# Editing a minibinder against a Bacteroidota XRE family regulator

The starting design was a 67-residue minibinder with three helices, set against an XRE family transcriptional regulator from Bacteroidota, or possibly one domain of it. All structures and binding outcomes here were computed, and none has been checked by experiment.

Target sequence: MNDNDQYIKEQLENFGKRLKKIRQEKGFTNYEQFAYEHNIGRAQYGRYEKGSDLRLSSLLKLLRVMEIDPVEFFSEGFTFKKGSKGD

Starting design: DEEEEEEDRSFFQRLMELLNIAQDNPELFREFFEEFRALVENPSLSDEEIRRRFREILREYERRAES

The two are predicted to dock like this:
């Protein structure tokens, strides 16, 4: 309950940071302009960048808009709570 | 029914838990993302179809990750 809830909260925050980084690499310094250009609610997108939970359809749309391979997206910026030794 | 409560939680939670397990299984990681990529790259799917297929993929790979 508590460990898993904290882990997921951190990963949502990492997801939002990943979104922000990719948006900036695409040349959008203003997240509201980015959301407008891609028909995403401005307030909602802003909350995604801050680690708000999201629906599956929103995740898929974001990946399509960002034009990034899901493998590449999830291979950077995330931390894994449990794995082999290497913590 | 245990699936009932887990399905009412964020899909993101299930995704992160699967990825955490799959980090030690490169083939499982890649196979999951090939299925995931197919959903992302198919703009003709309705939201309902996308959600249904993603849940099926998650269940399949969660089961495989436990094996």
């Amino acid at each position: 309950m508590n460990d898993n809830d904290q882990y997921i909260k951190e990963q949502l925050e990492n997801f939002g940071k990943r979104l922000k980084k990719i948006r900036q690499e695409k040349g959008f310094t203003n997240y509201e302009q980015f959301a407008y250009e891609h028909n995403i609610g401005r307030a909602q997108y802003g909350r995604y960048e801050k680690g708000s939970d999201l629906r599956l359809s929103s995740l898929l749309k974001l990946l399509r808009v960002m034009e990034i391979d899901p493998v590449e997206f999830f291979s950077e910026g995330f931390t894994f709570k449990k794995g082999s030794k290497g913590d | 029914d245990e699936e009932e409560e887990e399905e009412d939680r964020s899909f993101f939670q299930r995704l992160m838990e699967l990825l955490n397990i799959a980090q030690d299984n490169p083939e499982l990681f890649r196979e999951f993302f090939e299925e995931f990529r197919a959903l992302v790259e198919n703009p003709s799917l309705s939201d309902e179809e996308i959600r249904r297929r993603f849940r099926e993929i998650l269940r399949e790979y969660e089961r495989r990750a436990e094996s």

Target residues are marked as such below, and all others belong to the binder. On helix 1, Phe12 lay against target Gln11, Leu12 and Phe15, while Leu15, Met16 and Leu19 gathered around target Phe74. Helix 2 reached the same ring with Phe33 and Phe36, and paired Arg37 with target Asp69. From helix 3, Ile50 and Phe54 met target Leu56.

## Helix 1 near target Ile8 and Phe80

The first variant, Gln13→Leu, replaced a glutamine that rested on target Ile8. Per the model, it probably lowered affinity, so the starting design remained the running best. Leucine touched target Asn4 and Ile8, but Met16 shifted from target Ile8 to target Tyr7. Disturbing that neighbour may have cost more than the added hydrophobic surface returned.

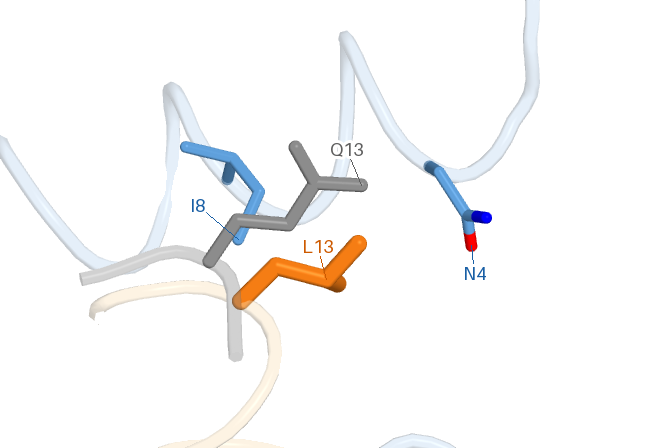
Gln13→Leu beside target Asn4 and Ile8, with the old side chain in gray, the new one in orange and target residues in blue. In every panel, a dashed line is a polar contact in that particular model; the discussion ignores those that don't recur across predictions.

Gln23→Leu changed a residue lying against target Phe80. The predicted interaction was undermined, and the edit was dropped. Leucine still met that ring, while Arg51 replaced Ile50 against target Leu56. These contacts offered no clear explanation.

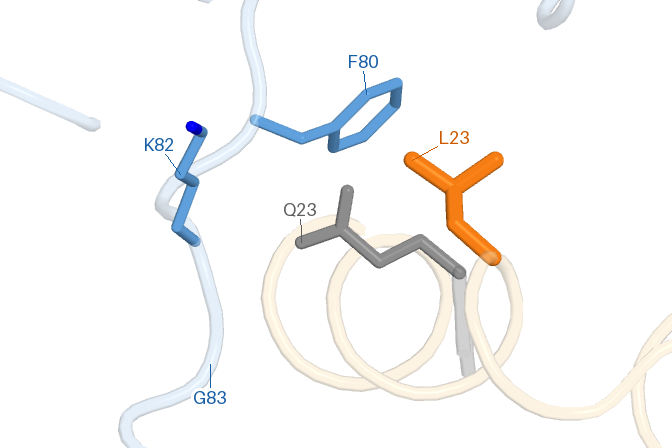
Gln23→Leu with target Phe80, Lys82 and Gly83.

## Helix 2 around target Asp69 to Phe74

Phe33→Val replaced a ring that spanned target Pro70, Val71 and Phe74. In the computation it appeared to compromise binding, and it was set aside. Valine reached only target Val71, and was probably too short to cover this nonpolar patch.

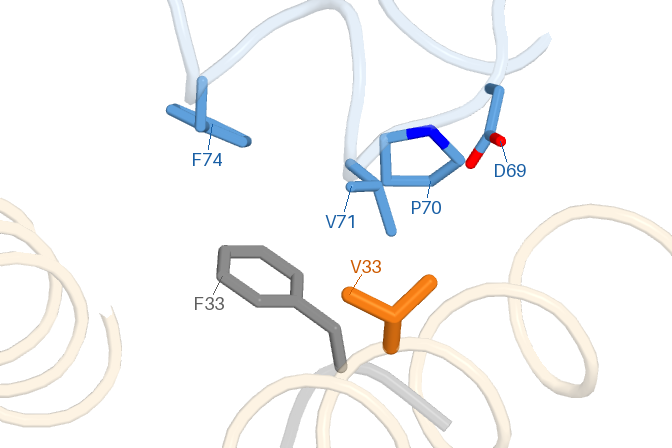
Phe33→Val with target Asp69, Pro70, Val71 and Phe74.

Next came Phe29→Trp + Arg37→Lys + Asp47→Asn. Phe29 had grazed target Val71 and Ser75, Arg37 had formed a salt bridge with target Asp69 and touched target Pro70, and Asp47 had just brushed target Ser57. The variant was predicted to bind more strongly than the running best, and all three edits were carried forward.

Trp29 settled against target Val71 and Phe80, Lys37 kept arginine's contacts while also resting on target Asp69, and Asn47 stayed marginal. The larger indole plausibly filled space that phenylalanine could not, but this variant could not apportion the credit.

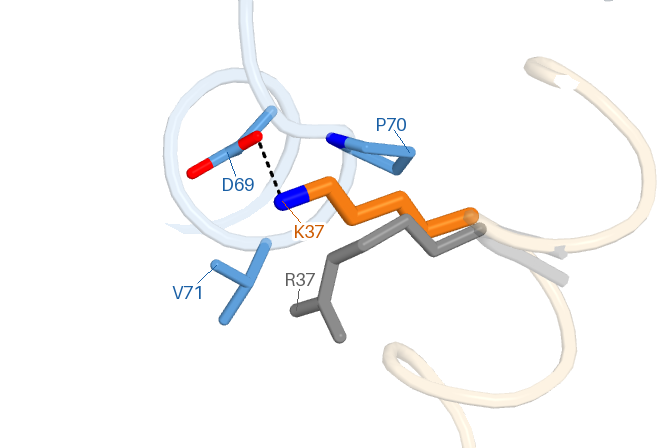
Arg37→Lys with target Asp69, Pro70 and Val71.

## The charged edges at target Arg55 and Asp69

Asp8→Ser + Ile21→Leu + Lys37→Glu followed. Asp8 had touched target Arg55 and Leu56, hydrogen bonding to the latter's backbone. Ile21 had no lasting target contact, and Lys37 had engaged target Asp69 and Pro70. According to the model, the combination probably lowered affinity, and it was discarded.

Ser8 let go of the target, and Glu37 put a negative charge beside target Asp69, which now paired with Arg30. Repulsion and the lost hydrogen bond were both plausible causes, though neither was isolated.

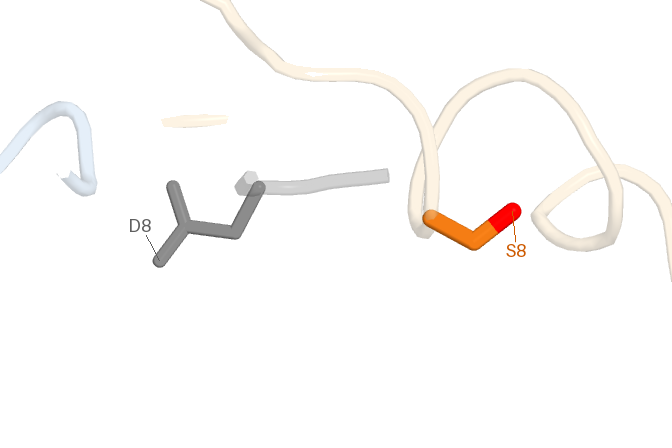
Asp8→Ser, with the old binder superimposed on the new pose and no target residue near enough to draw.

Glu5→Ala removed a side chain that formed a salt bridge with target Arg55. The modelled interaction was essentially undisturbed, and Glu5 stayed. Alanine made no lasting contact, which suggested that the ion pair contributed little, as is common where water competes for the charges.

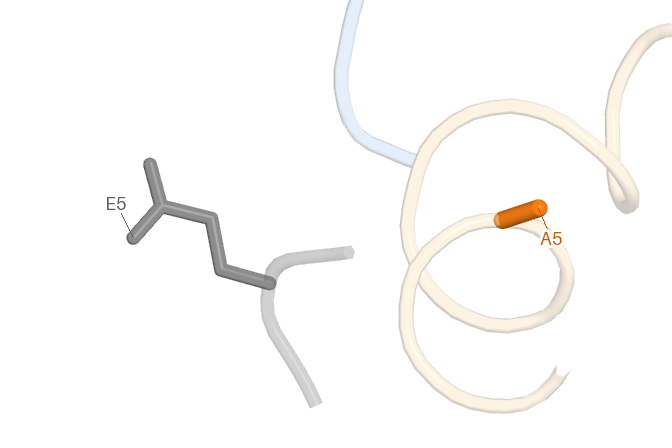
Glu5→Ala, with the old binder overlaid on the new pose and no target residue within drawing range.

## Helix 3 over target Leu56 and Leu60

Ile50→Gln put a polar side chain where isoleucine had touched target Leu56 and Leu60. It appeared to boost predicted binding and joined the running best. Gln50 kept only target Leu60, which Leu39 now also reached. A small repacking around that leucine may have outweighed the lost contact.

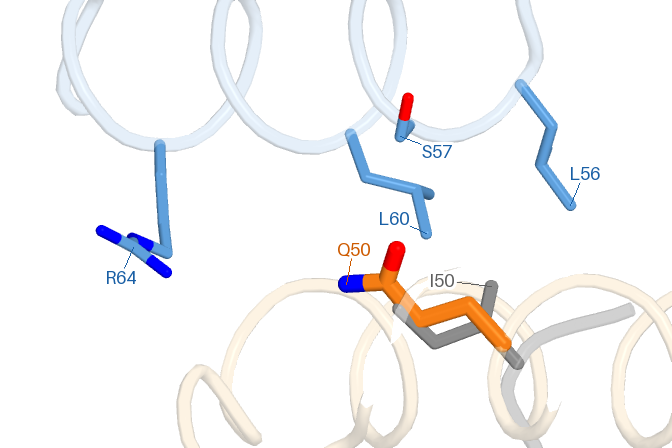
Ile50→Gln with target Leu56, Ser57, Leu60 and Arg64.

Phe54→His changed the ring lying on target Leu56. This variant was predicted to bind far less strongly than the running best and was rejected. His54 had no stable hold on the target, and Phe11, Phe33 and Phe36 each lost a contact, despite gains elsewhere. The smaller, more polar imidazole probably suited the leucine surface poorly and may have unsettled the helical bundle.

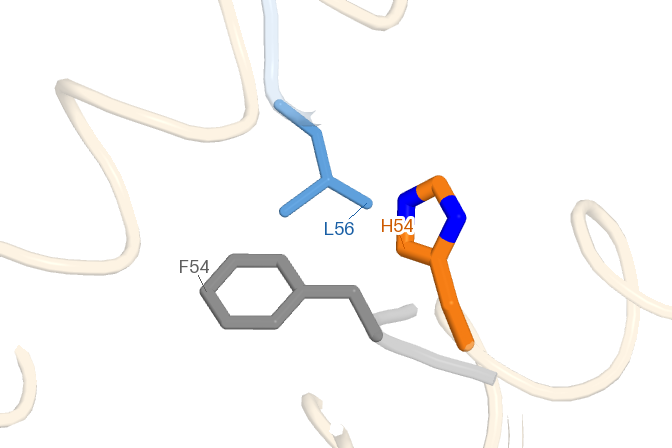
Phe54→His beside target Leu56.

## The hydrophobic centre and the ends of helix 1

Phe12→Gln replaced the ring nestled among target Gln11, Leu12 and Phe15. Per the model, affinity probably fell sharply, and Phe12 was retained. The variant could not be placed reliably on the target, so its contacts were unknown. An amide was presumably a poor substitute for an aromatic ring among leucine and phenylalanine side chains.

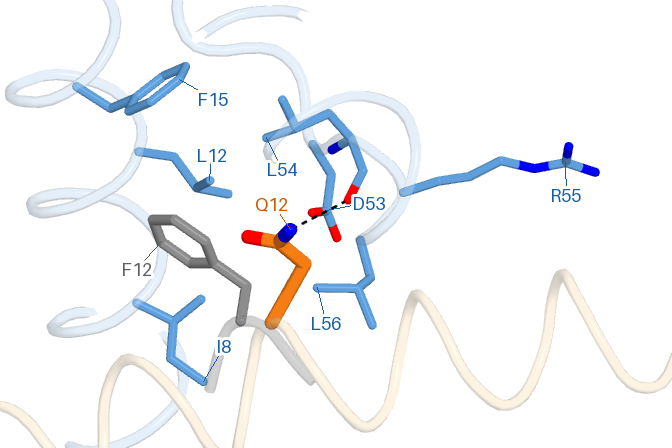
Phe12→Gln with target residues including Ile8, Leu12, Phe15 and Leu54.

Phe36→Ile altered a residue that bridged target Leu60, Leu63, Pro70 and Phe74. The edit undermined the computed interaction and was not kept. Isoleucine reached only target Leu60, and Lys37 lost both target Pro70 and its salt bridge with target Asp69. The ring's reach seemed to help seat this stretch of helix 2.

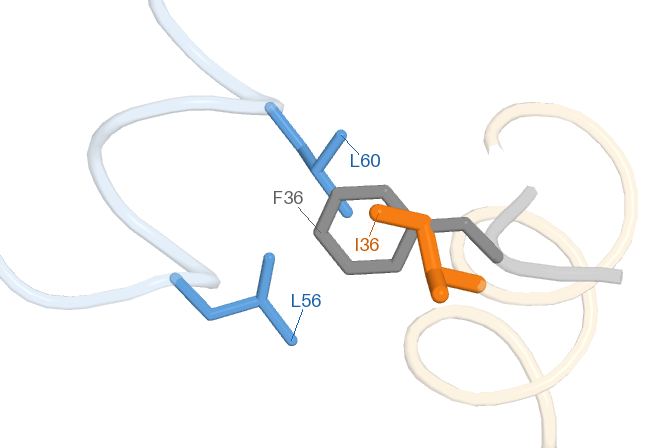
Phe36→Ile with target Leu56 and Leu60, the old binder superimposed on the new pose.

Glu4→Asp shortened a residue with no persistent target contact. It appeared neutral in the prediction, leaving the running best unchanged. Aspartate also stayed clear of the target and carried the same charge, which probably explained the result.

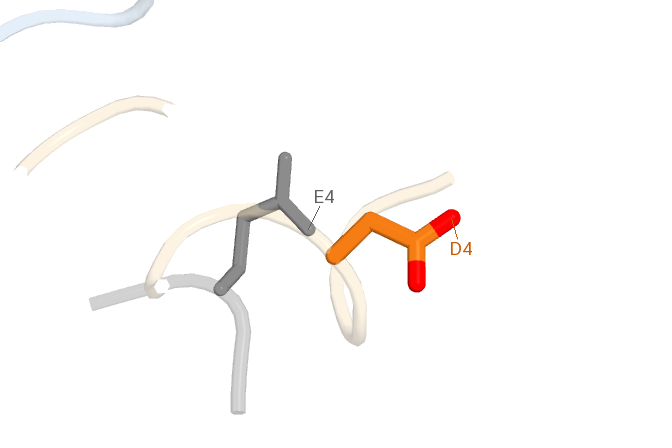
Glu4→Asp, with the old binder overlaid on the new pose and no target residue close enough to show.

Leu15→Ala trimmed a side chain that pressed on target Phe74. The variant was expected to bind much less strongly than the running best, so Leu15 stayed. Alanine fell short of the target, Phe11 lost target Arg55 and Leu59, and Met16 lost target Ile8. The missing bulk likely left a cavity and loosened the surrounding packing.

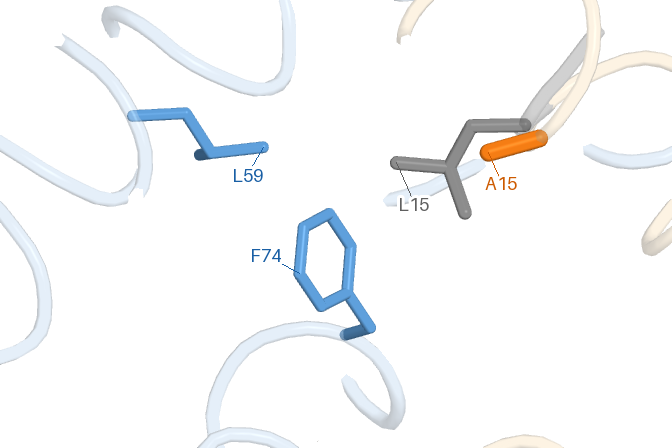
Leu15→Ala with target Leu59 and Phe74.

Asn20→Gly removed a side chain that touched target Phe80 and Lys81 and hydrogen bonded to that lysine's backbone. According to the model, it probably boosted affinity, and the variant became the running best. Gly20 only skimmed this target loop, but Met16 now reached target Phe80 and Asp24 formed a salt bridge with target Lys82. Clearing the space may have let the loop settle better, enough to repay the hydrogen bond and glycine's usual cost in a helix.

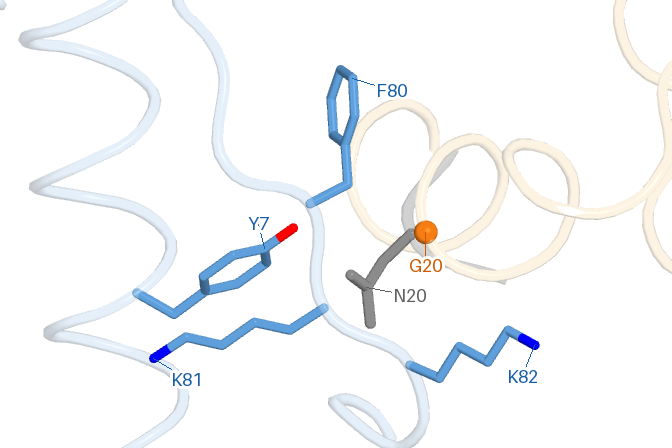
Asn20→Gly with target Tyr7, Phe80, Lys81 and Lys82.

## Helix 2 and the turn into helix 3

Asn47→Asp restored the starting residue at a position that only brushed target Ser57. With this edit the predicted interaction weakened, and Asn47 was kept. Aspartate was equally marginal, while Val40 lost target Pro70, Pro43 lost target Arg64 and Arg51 gained target Leu56. The reversal suggested that the uncharged amide had value of its own, at least in this background, although its direct contacts did not show why.

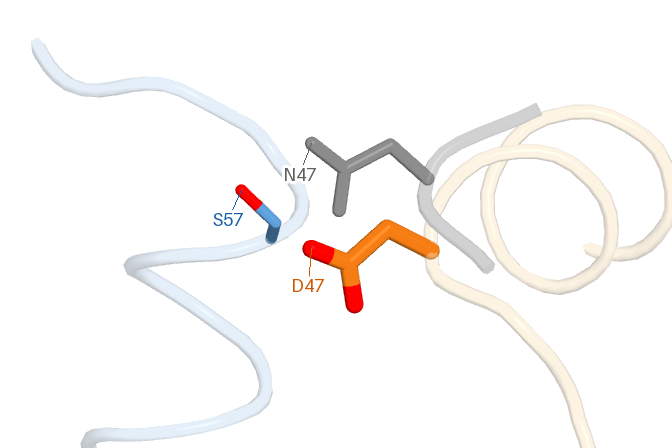
Asn47→Asp beside target Ser57.

Pro43→Gln changed a loop residue leaning on target Arg64. The computed effect appeared neutral, and proline remained. Glutamine made the same contact, so the rigid ring was probably not essential there.

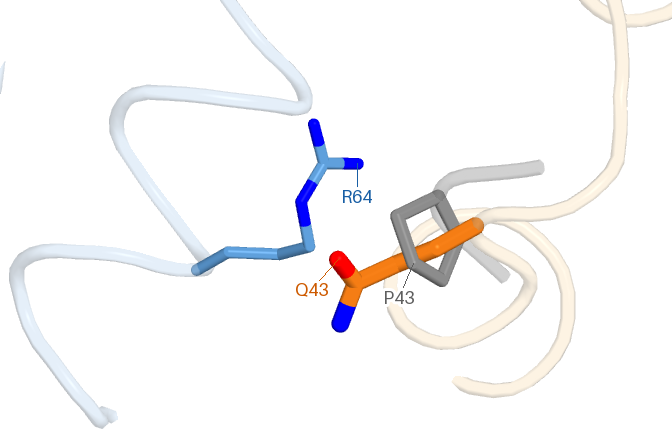
Pro43→Gln beside target Arg64.

Phe33→Gly removed the side chain covering target Pro70, Val71 and Phe74. The variant was predicted to bind less strongly than the running best and was dropped. Glycine scarcely reached target Val71, Trp29 traded target Phe80 for target Ser75, and Lys37 lay less snugly against target Asp69. As with valine, the likely cause was an uncovered nonpolar patch.

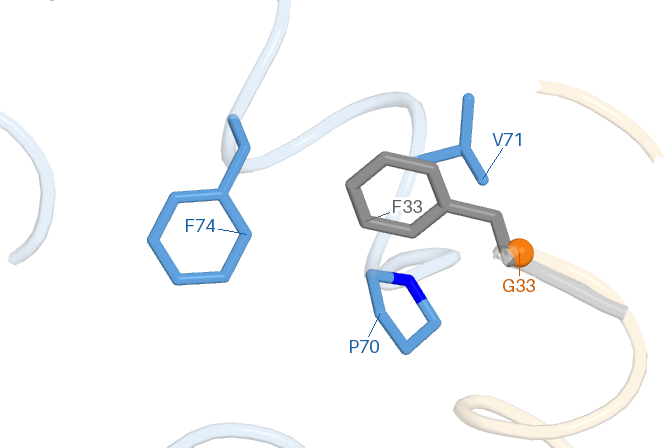
Phe33→Gly with target Pro70, Val71 and Phe74.

## The first half of helix 1

Glu4→Asp was tried on the updated running best, where Glu4 still had no lasting target contact. Per the model, it probably did not alter affinity, and Glu4 stayed. Asp4 also lay away from the target, and a new contact between Met16 and target Tyr7 seemed to make little difference.

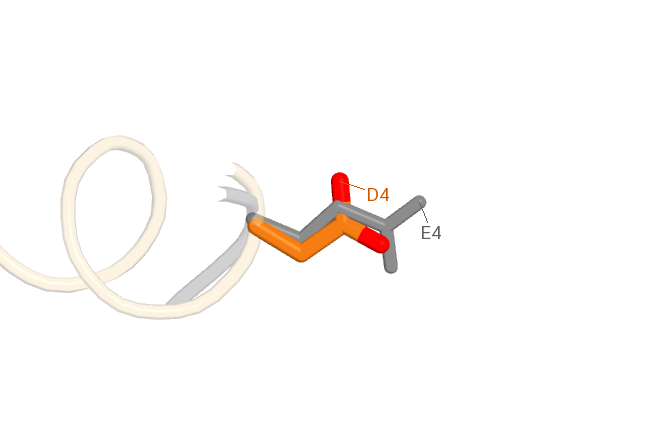
Glu4→Asp, with no target residue near enough to draw.

Gln13→Leu was also repeated, with Gln13 still resting on target Ile8. The edit undermined the modelled interaction and was left out. Leucine again touched target Asn4 and Ile8, and Met16 again left target Ile8 for target Tyr7. Phe36 and Leu39 also lost target Leu60. The recurring shift supported the inference that leucine here displaced Met16.

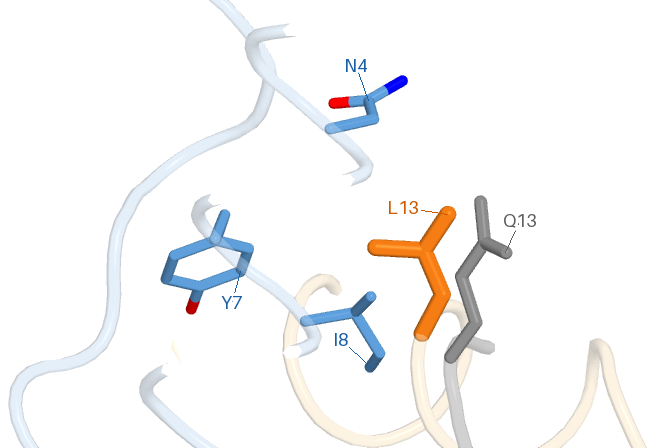
Gln13→Leu with target Asn4, Tyr7 and Ile8.

## The whole interface

The overall best design carried Asn20→Gly + Phe29→Trp + Arg37→Lys + Asp47→Asn + Ile50→Gln. It was predicted to bind far better than the start, with a confidently modelled interface.

Final design: DEEEEEEDRSFFQRLMELLGIAQDNPELWREFFEEFKALVENPSLSNEEQRRRFREILREYERRAES

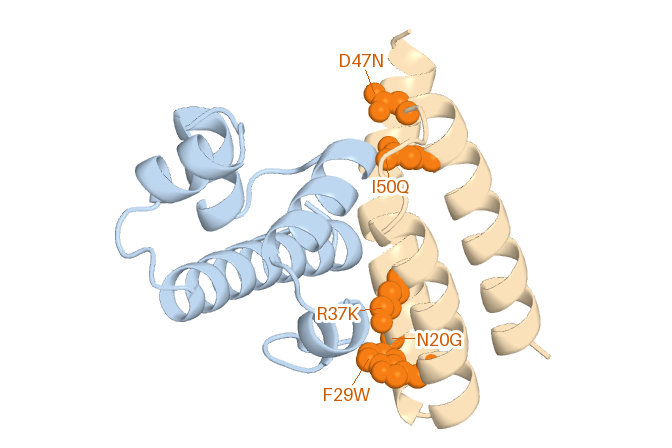
The final complex, with the target in pale blue, the binder in pale orange and side chains that differ from the start as orange spheres.

The predictions favored large hydrophobic side chains at the centre: Phe12 against target Leu12 and Phe15, Phe54 on target Leu56, and Leu15, Phe33 and Phe36 around target Phe74. Every smaller or more polar replacement tried at these positions weakened predicted binding, most severely at 12, 15 and 54.

Around that centre, they favored glycine at 20 beside the target loop, glutamine over isoleucine at 50, and asparagine over aspartate at 47. Tryptophan at 29 and lysine at 37, facing target Asp69, were supported only as part of a combination. Positions 4, 5 and 43 tolerated the edits tried.

The predictions argued against shrinking the central side chains, against leucine in place of Gln13 or Gln23 and, more tentatively, against an acid beside target Asp69 or the loss of Asp8.